# Side-chain replacements in a minibinder against a Paenibacillus resolvase domain

Target, the N-terminal domain of a Paenibacillus resolvase: MSESVMIYVRVGTQEQAEQKLCNQISECKQFAEDNDKRVAVVYNDVISANRLGERFENILDEMKTQGIDELIIHHWSRISRNVKSVDEIDQMFREQGKFIISIAD

Starting minibinder, 67 residues: MLSLQEIIKAYVKFLKDIVEKNTQPDKDDLEDARAFLENVGEYGENEEYVEVKKYLKIIQKRYKKMQ

Predicted structure:
């Protein structure tokens, strides 16, 4: 049985949002398929990075509820524009045995 | 484990990709680039800072050209 993953994608403005989100989702889904992972949930936001609030805390809670260990993102900038914030969020996930995977790496 | 240097390099790569794809940046791309310059600069004006500054100038010019 292949493992399940969640996907998170984000754009900061409504300008070209549908196309940009679609491209991110397509690339993240291709990455999941290439690694024999089933996509259980796709989360997407049209929101500025600095307005996300507790978004990743909520995603982490849902991952725990569904028993999913990996969150696929398009790029670390989808998490935050702030280096320290990315580090803190990554640590928060790891403390709960969850892993954020950036396809851009 | 994700290091601070890996995050910084990821930011550089993100902006490099925007520049190389020669796509029209939107306001969010410009705001990202400005924020990355400030954030990378907090860790010194090294090669990554210089690269981000270069890419920001290109993105700024493209954004203004279409306004």
């Amino acid at each position: 049985m292949s493992e399940s993953v969640m996907i998170y994608v984000r754009v900061g403005t409504q300008e070209q949002a549908e196309q940009k989100l679609c491209n991110q989702i397509s690339e993240c889904k291709q990455f999941a398929e290439d690694n024999d992972k089933r996509v259980a949930v796709v989360y997407n936001d049209v929101i500025s990075a600095n307005r996300l609030g507790e978004r990743f805390e909520n995603i982490l809670d849902e991952m725990k509820t569904q028993g999913i260990d990996e969150l696929i993102i398009h790029h670390w900038s989808r998490i935050s524009r702030n280096v320290k914030s990315v580090d803190e969020i990554d640590q928060m996930f790891r403390e709960q045995g969850k892993f954020i995977i950036s396809i851009a790496d | 484990m994700l290091s601070l240097q890996e995050i910084i390099k990821a930011y550089v790569k993100f902006l490099k990709d925007i520049v190389e794809k020669n796509t029209q940046p939107d306001k969010d791309d410009l705001e990202d680039a400005r924020a990355f310059l400030e954030n990378v600069g907090e860790y010194g004006e090294n090669e990554e800072y210089v690269e981000v500054k270069k890419y920001l100038k290109i993105i700024q010019k493209r954004y203004k050209k279409m306004q």

The site centred on the target's H75 to D90 stretch, which offered hydrophobic W76, V83 and V86 alongside polar S77 and N82 and positively charged R78 and R81. The binder's first helix lay against the hydrophobic residues, while its second helix and the preceding loop presented acidic side chains to target R78, R81 and K20. All structures and binding effects described here were computed, and none was measured.

## Mutant 1

Replacing F with E at position 14, in the first helix, raised predicted affinity. The phenylalanine had rested against target H75, S77 and R78. Glutamate kept the H75 contact, hydrogen-bonded to S77 and formed a salt bridge with R78, so it probably suited these polar neighbours better than a ring did. Binder D28 switched from target R81 to R78, and binder E31 lost its R81 bridge. This became the working design.

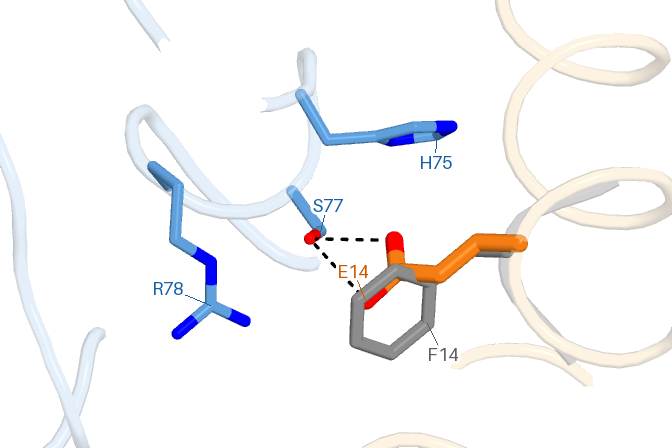
F to E at position 14 beside target H75, S77 and R78, with the old side chain gray, the new one orange and target residues blue. These views use one predicted model apiece and draw its polar contacts as dashes; the text counts only contacts that most of the models share.

## Mutant 2

Combining I to V at position 7, Q to R at position 24 and N to P at position 39 gave a much poorer predicted binder. The smaller V7 no longer reached target D87, while loop position 24 still only grazed Q16. P39 touched target V83 but gave up asparagine's hydrogen bonds to N82 and the R81 backbone. Proline may also have strained the second helix, though the effects could not be separated. None was kept.

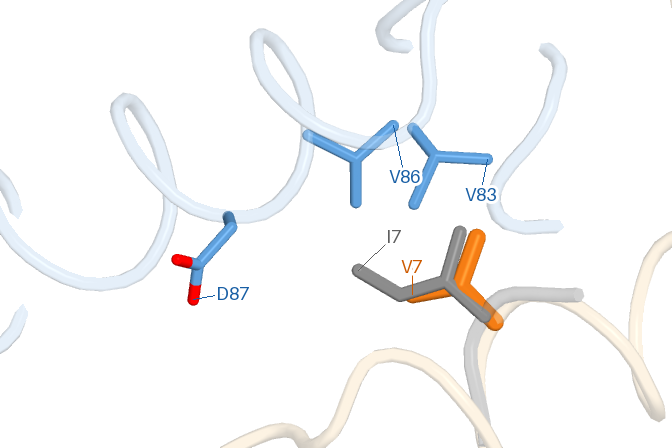
I to V at position 7, with target V83, V86 and D87.

## Mutant 3

On its own, Q to R at position 24 was predicted to be harmless. Both side chains merely brushed target Q16, which suggested that the other replacements explained the previous mutant's drop. The working design retained Q24.

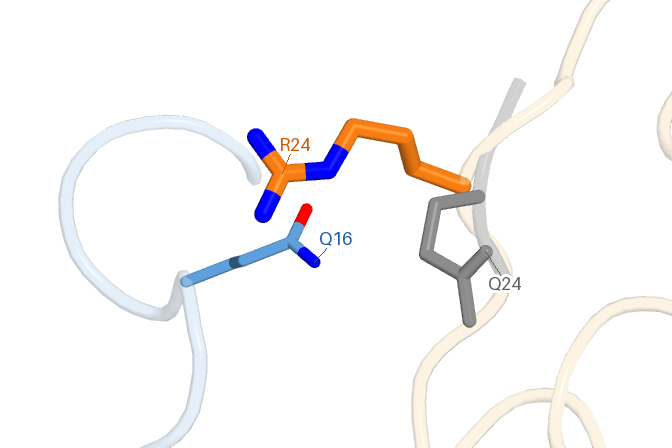
Q to R at position 24, with target Q16.

## Mutant 4

With I to L at position 8, K to L at position 13 and D to M at position 26, the modelled interaction got far weaker. L8 largely withdrew from target V83, while L13 settled against A104. In the loop, M26 touched target E15 and Q16 and removed a like-charge pairing with E15, but sacrificed the salt bridge to K20. That loss or the looser V83 contact may have mattered. All three were discarded.

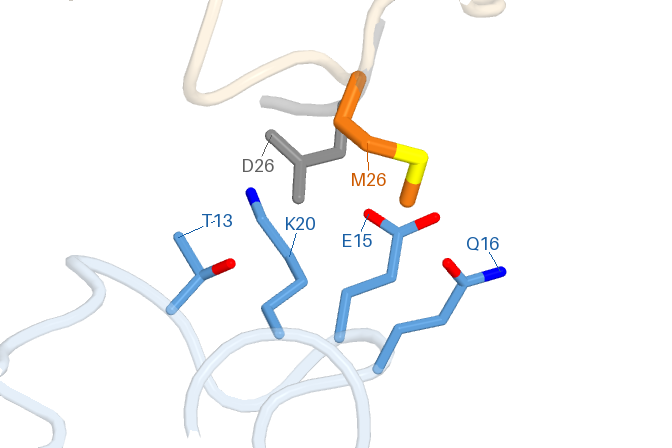
D to M at position 26, with target T13, E15, Q16 and K20.

## Mutant 5

N to T at position 39 was predicted to be helpful. From the second helix, asparagine had hydrogen-bonded to target N82 and the R81 backbone. Threonine kept the N82 bond, bonded to the V83 backbone instead and also nestled against V83. Binder Y11 gained contact with target W76 and N82, suggesting that the compact side chain allowed a closer fit. T39 joined E14 in the working design.

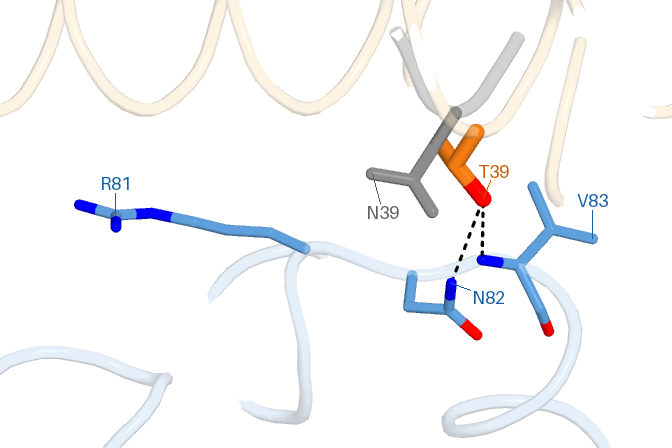
N to T at position 39, with target R81, N82 and V83.

## Mutant 6

Changing Y to D at position 11 made the design far less likely to bind, by the model. Tyrosine had reached from the first helix to target W76, S77, R81, N82 and V83, hydrogen-bonding to the S80 and N82 backbone. With aspartate, no reliable binding arrangement emerged. A short, charged side chain presumably could not fill the ring's central space. Y11 stayed.

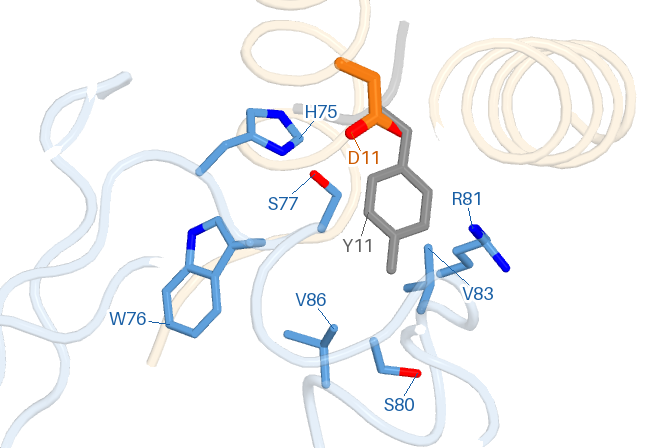
Y to D at position 11, with target H75, W76, S77, S80, R81, V83 and V86.

## Mutant 7

Predicted affinity fell with I to L at position 7. Leucine kept isoleucine's contacts with target V83, V86 and D87 and added W76. However, binder L4 lost touch with target D87, and binder Y11 with N82. Moving the side chain's branch point may have unsettled its neighbours in the first helix, so I7 was retained.

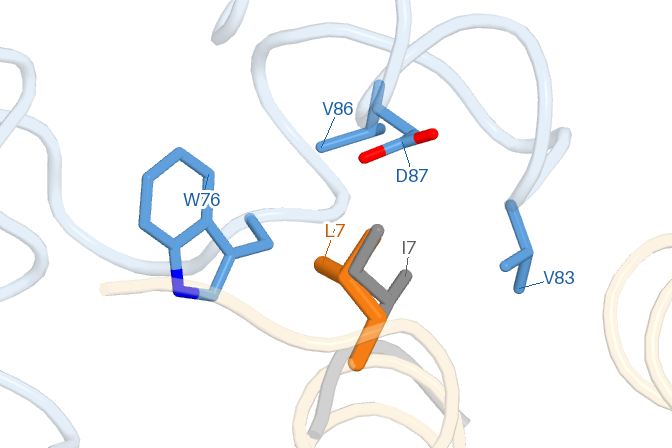
I to L at position 7, with target W76, V83, V86 and D87.

## Mutant 8

E to D at position 14 produced a poorer predicted binder. Aspartate still touched target H75 and hydrogen-bonded to S77, so its own contacts did not explain the decline. Binder Y11 lost target W76 as binder A10 gained it, and binder D28 lost its R78 bridge, perhaps because the shorter side chain required a small readjustment. E14 remained.

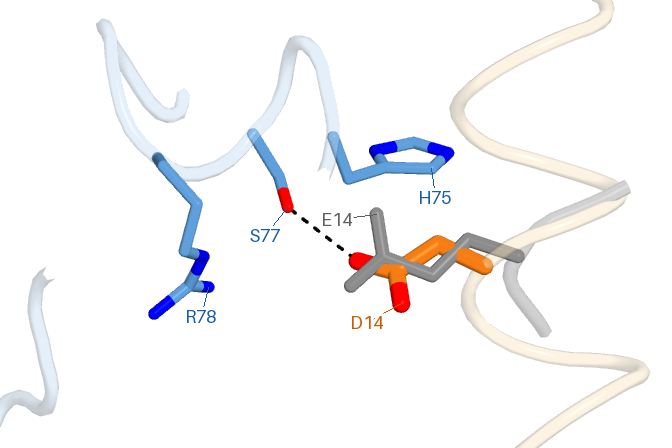
E to D at position 14, with target H75, S77 and R78.

## Mutant 9

D to I at position 32, in the second helix, left predicted affinity about the same. Aspartate had bridged to target R78 and R81, whereas isoleucine hardly reached either. Binder D28 and E31 also lost their bridges to this arginine pair. These links apparently contributed little net benefit, perhaps because water competes well for charged groups. The working design kept D32.

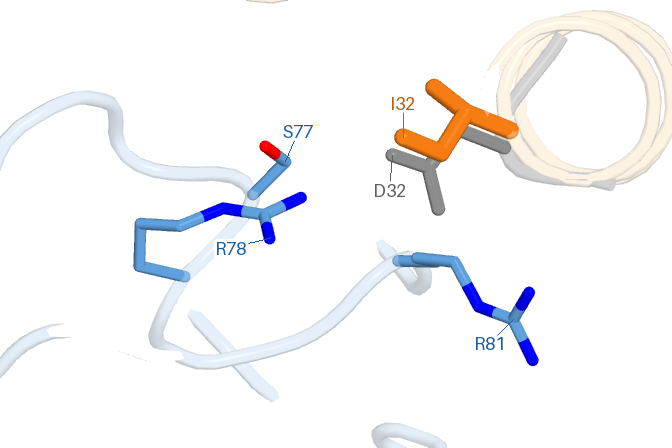
D to I at position 32, with target S77, R78 and R81.

## Mutant 10

Together, I to L at position 7, E to R at position 31 and T to D at position 39 were predicted to be very harmful. L7 touched target W76 but not D87, and R31 replaced a salt bridge to target R81 with a like-charge pairing. D39 preserved threonine's contacts, though it put a charge beside hydrophobic V83. The drop exceeded that for L7 alone, so either added charge may have contributed. The set was rejected.

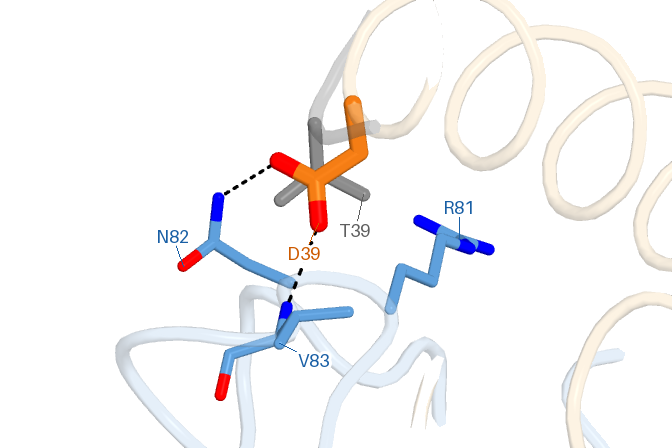
T to D at position 39, with target R81, N82 and V83.

## Mutant 11

The modelled interaction was essentially unchanged by A to S at position 10. Serine sat more firmly against target W76, which alanine had only skimmed, and binder E14 showed a salt bridge to R78. Neither brought a clear benefit, and A10 stayed.

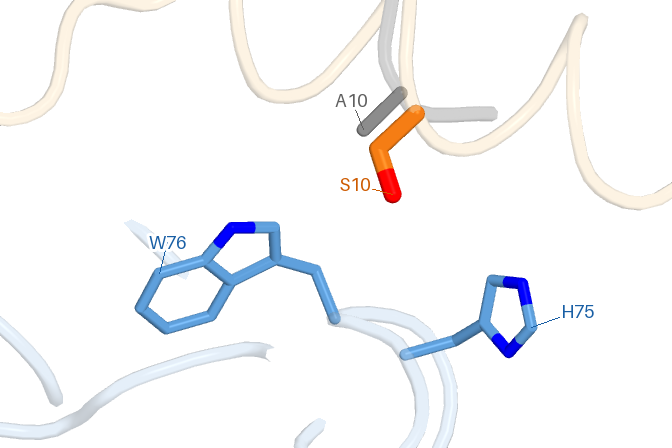
A to S at position 10, with target H75 and W76.

## Mutant 12

Predicted affinity fell sharply with I to R at position 7, D to E at position 28 and A to L at position 35. R7 formed salt bridges with target D87 and D90 but brought a charged side chain against V83 and V86. E28 traded target R81 for R10, and L35 lost alanine's contact with R81. The binder shifted, with its M1 meeting the target while L4, I8 and Y11 lost contacts. The new bridges seemingly could not offset the altered fit, and nothing was carried forward.

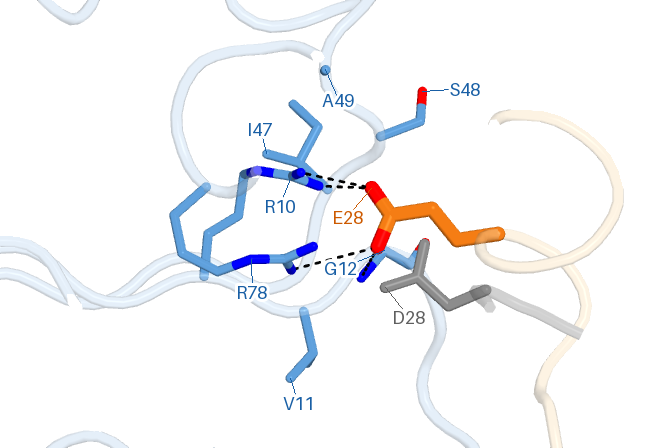
D to E at position 28, with target R10, V11, G12, I47, S48, A49 and R78.

## Mutant 13

E to T at position 14 made a much poorer predicted binder. Threonine touched target H75 without hydrogen-bonding to S77, and binder T39 lost its bond to N82. Short and uncharged, threonine probably lacked both the reach for S77 and any charge attraction to R78. Glutamate was retained.

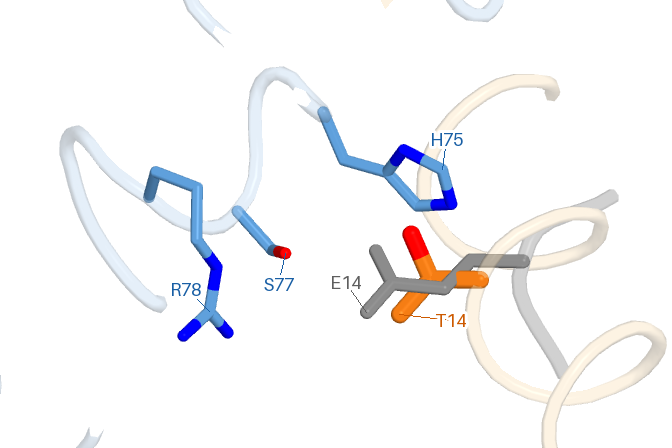
E to T at position 14, with target H75, S77 and R78.

## Mutant 14

The modelled interaction weakened with L to M at position 2, K to R at position 27 and A to Q at position 35. Near the binder's N terminus, M2 kept target W76 but lost D90. Position 27 remained marginal beside target E15, and Q35 met R81 as alanine had, although binder E31 lost its bridge there. These modest changes identified no single cause, and the working design stood.

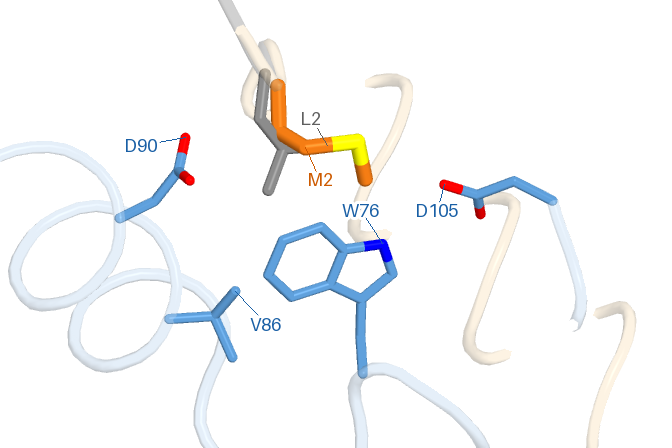
L to M at position 2, with target W76, V86, D90 and D105.

## Mutant 15

D to E at position 32 was predicted to be neutral. The longer acid bridged to target R10 and R78 instead of R78 and R81. Binder E14 picked up R78, while binder D28 and E31 lost their arginine bridges. As with isoleucine here, rearranging this network seemed to matter little. D32 stayed.

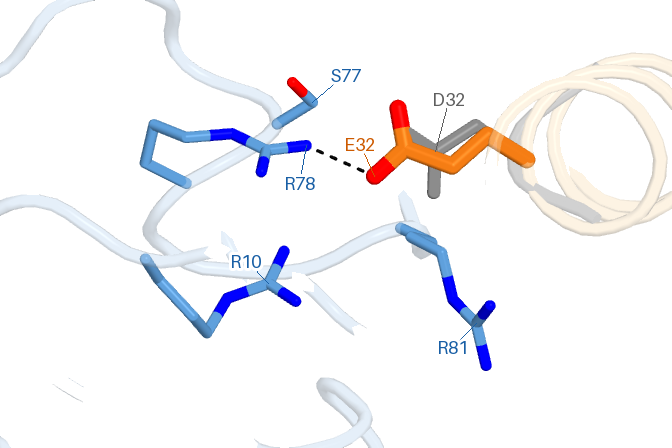
D to E at position 32, with target R10, S77, R78 and R81.

## Mutant 16

With L to F at position 4, the design was about as likely to bind, by the model. The ring met target V83 and D87, just as leucine had from the start of the first helix. Binder E14 gained a hydrogen bond to H75, while binder I8 lost V83 and Y11 lost W76. The extra bulk appeared tolerable, but was not adopted.

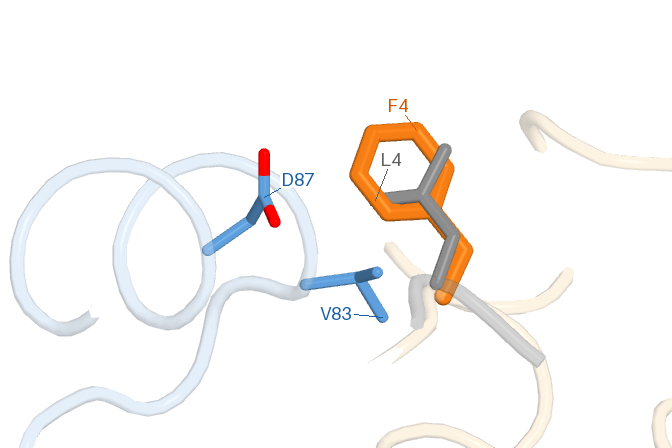
L to F at position 4, with target V83 and D87.

## Mutant 17

Predicted affinity rose with L to Y at position 4, Y to F at position 11 and T to S at position 39. Y4 added target K84 to its V83 and D87 contacts. F11 gave up tyrosine's backbone hydrogen bonds but kept the surrounding contacts and reached V86. S39 retained only the bond to the V83 backbone, and binder D28 and E31 lost their R81 bridges. Broader ring contact may have outweighed the lost polar links, though no replacement was tested alone. All three entered the working design.

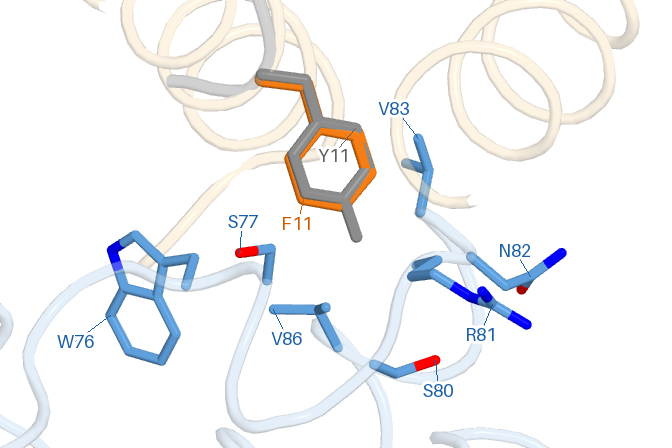
Y to F at position 11, with target W76, S77, S80, R81, N82, V83 and V86.

## What the predictions favored

Mutant 17 was the best overall, a far better predicted binder than the start, with a confidently modelled interface. It differed from the start by Y4, F11, E14 and S39.

Final sequence: MLSYQEIIKAFVKELKDIVEKNTQPDKDDLEDARAFLESVGEYGENEEYVEVKKYLKIIQKRYKKMQ

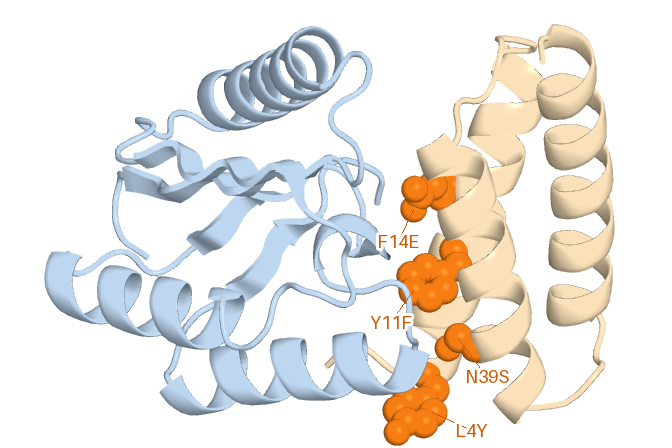
The final complex, with the target pale blue, the binder pale orange and side chains that differ from the start as orange spheres.

The predictions favored a hydrophobic first-helix face over target W76, V83 and V86, with an aromatic ring at binder position 11, where the hydroxyl appeared dispensable. Isoleucine was preferred to leucine at position 7, and position 4 accepted leucine or a ring. Beside target H75, S77 and R78, position 14 did best with the length and charge of glutamate. Position 39 favored a small hydroxyl side chain bonding to the target V83 backbone.

Positions 10, 24 and 32 tolerated the replacements tried, and extra salt bridges were no guarantee of higher predicted affinity. The clearest things to avoid were aspartate at 11 and shorter side chains at 14. Arginine at 7 or 31, proline or aspartate at 39, and losing the acid at 26 that paired with target K20 also looked risky, although that evidence came only from combined replacements.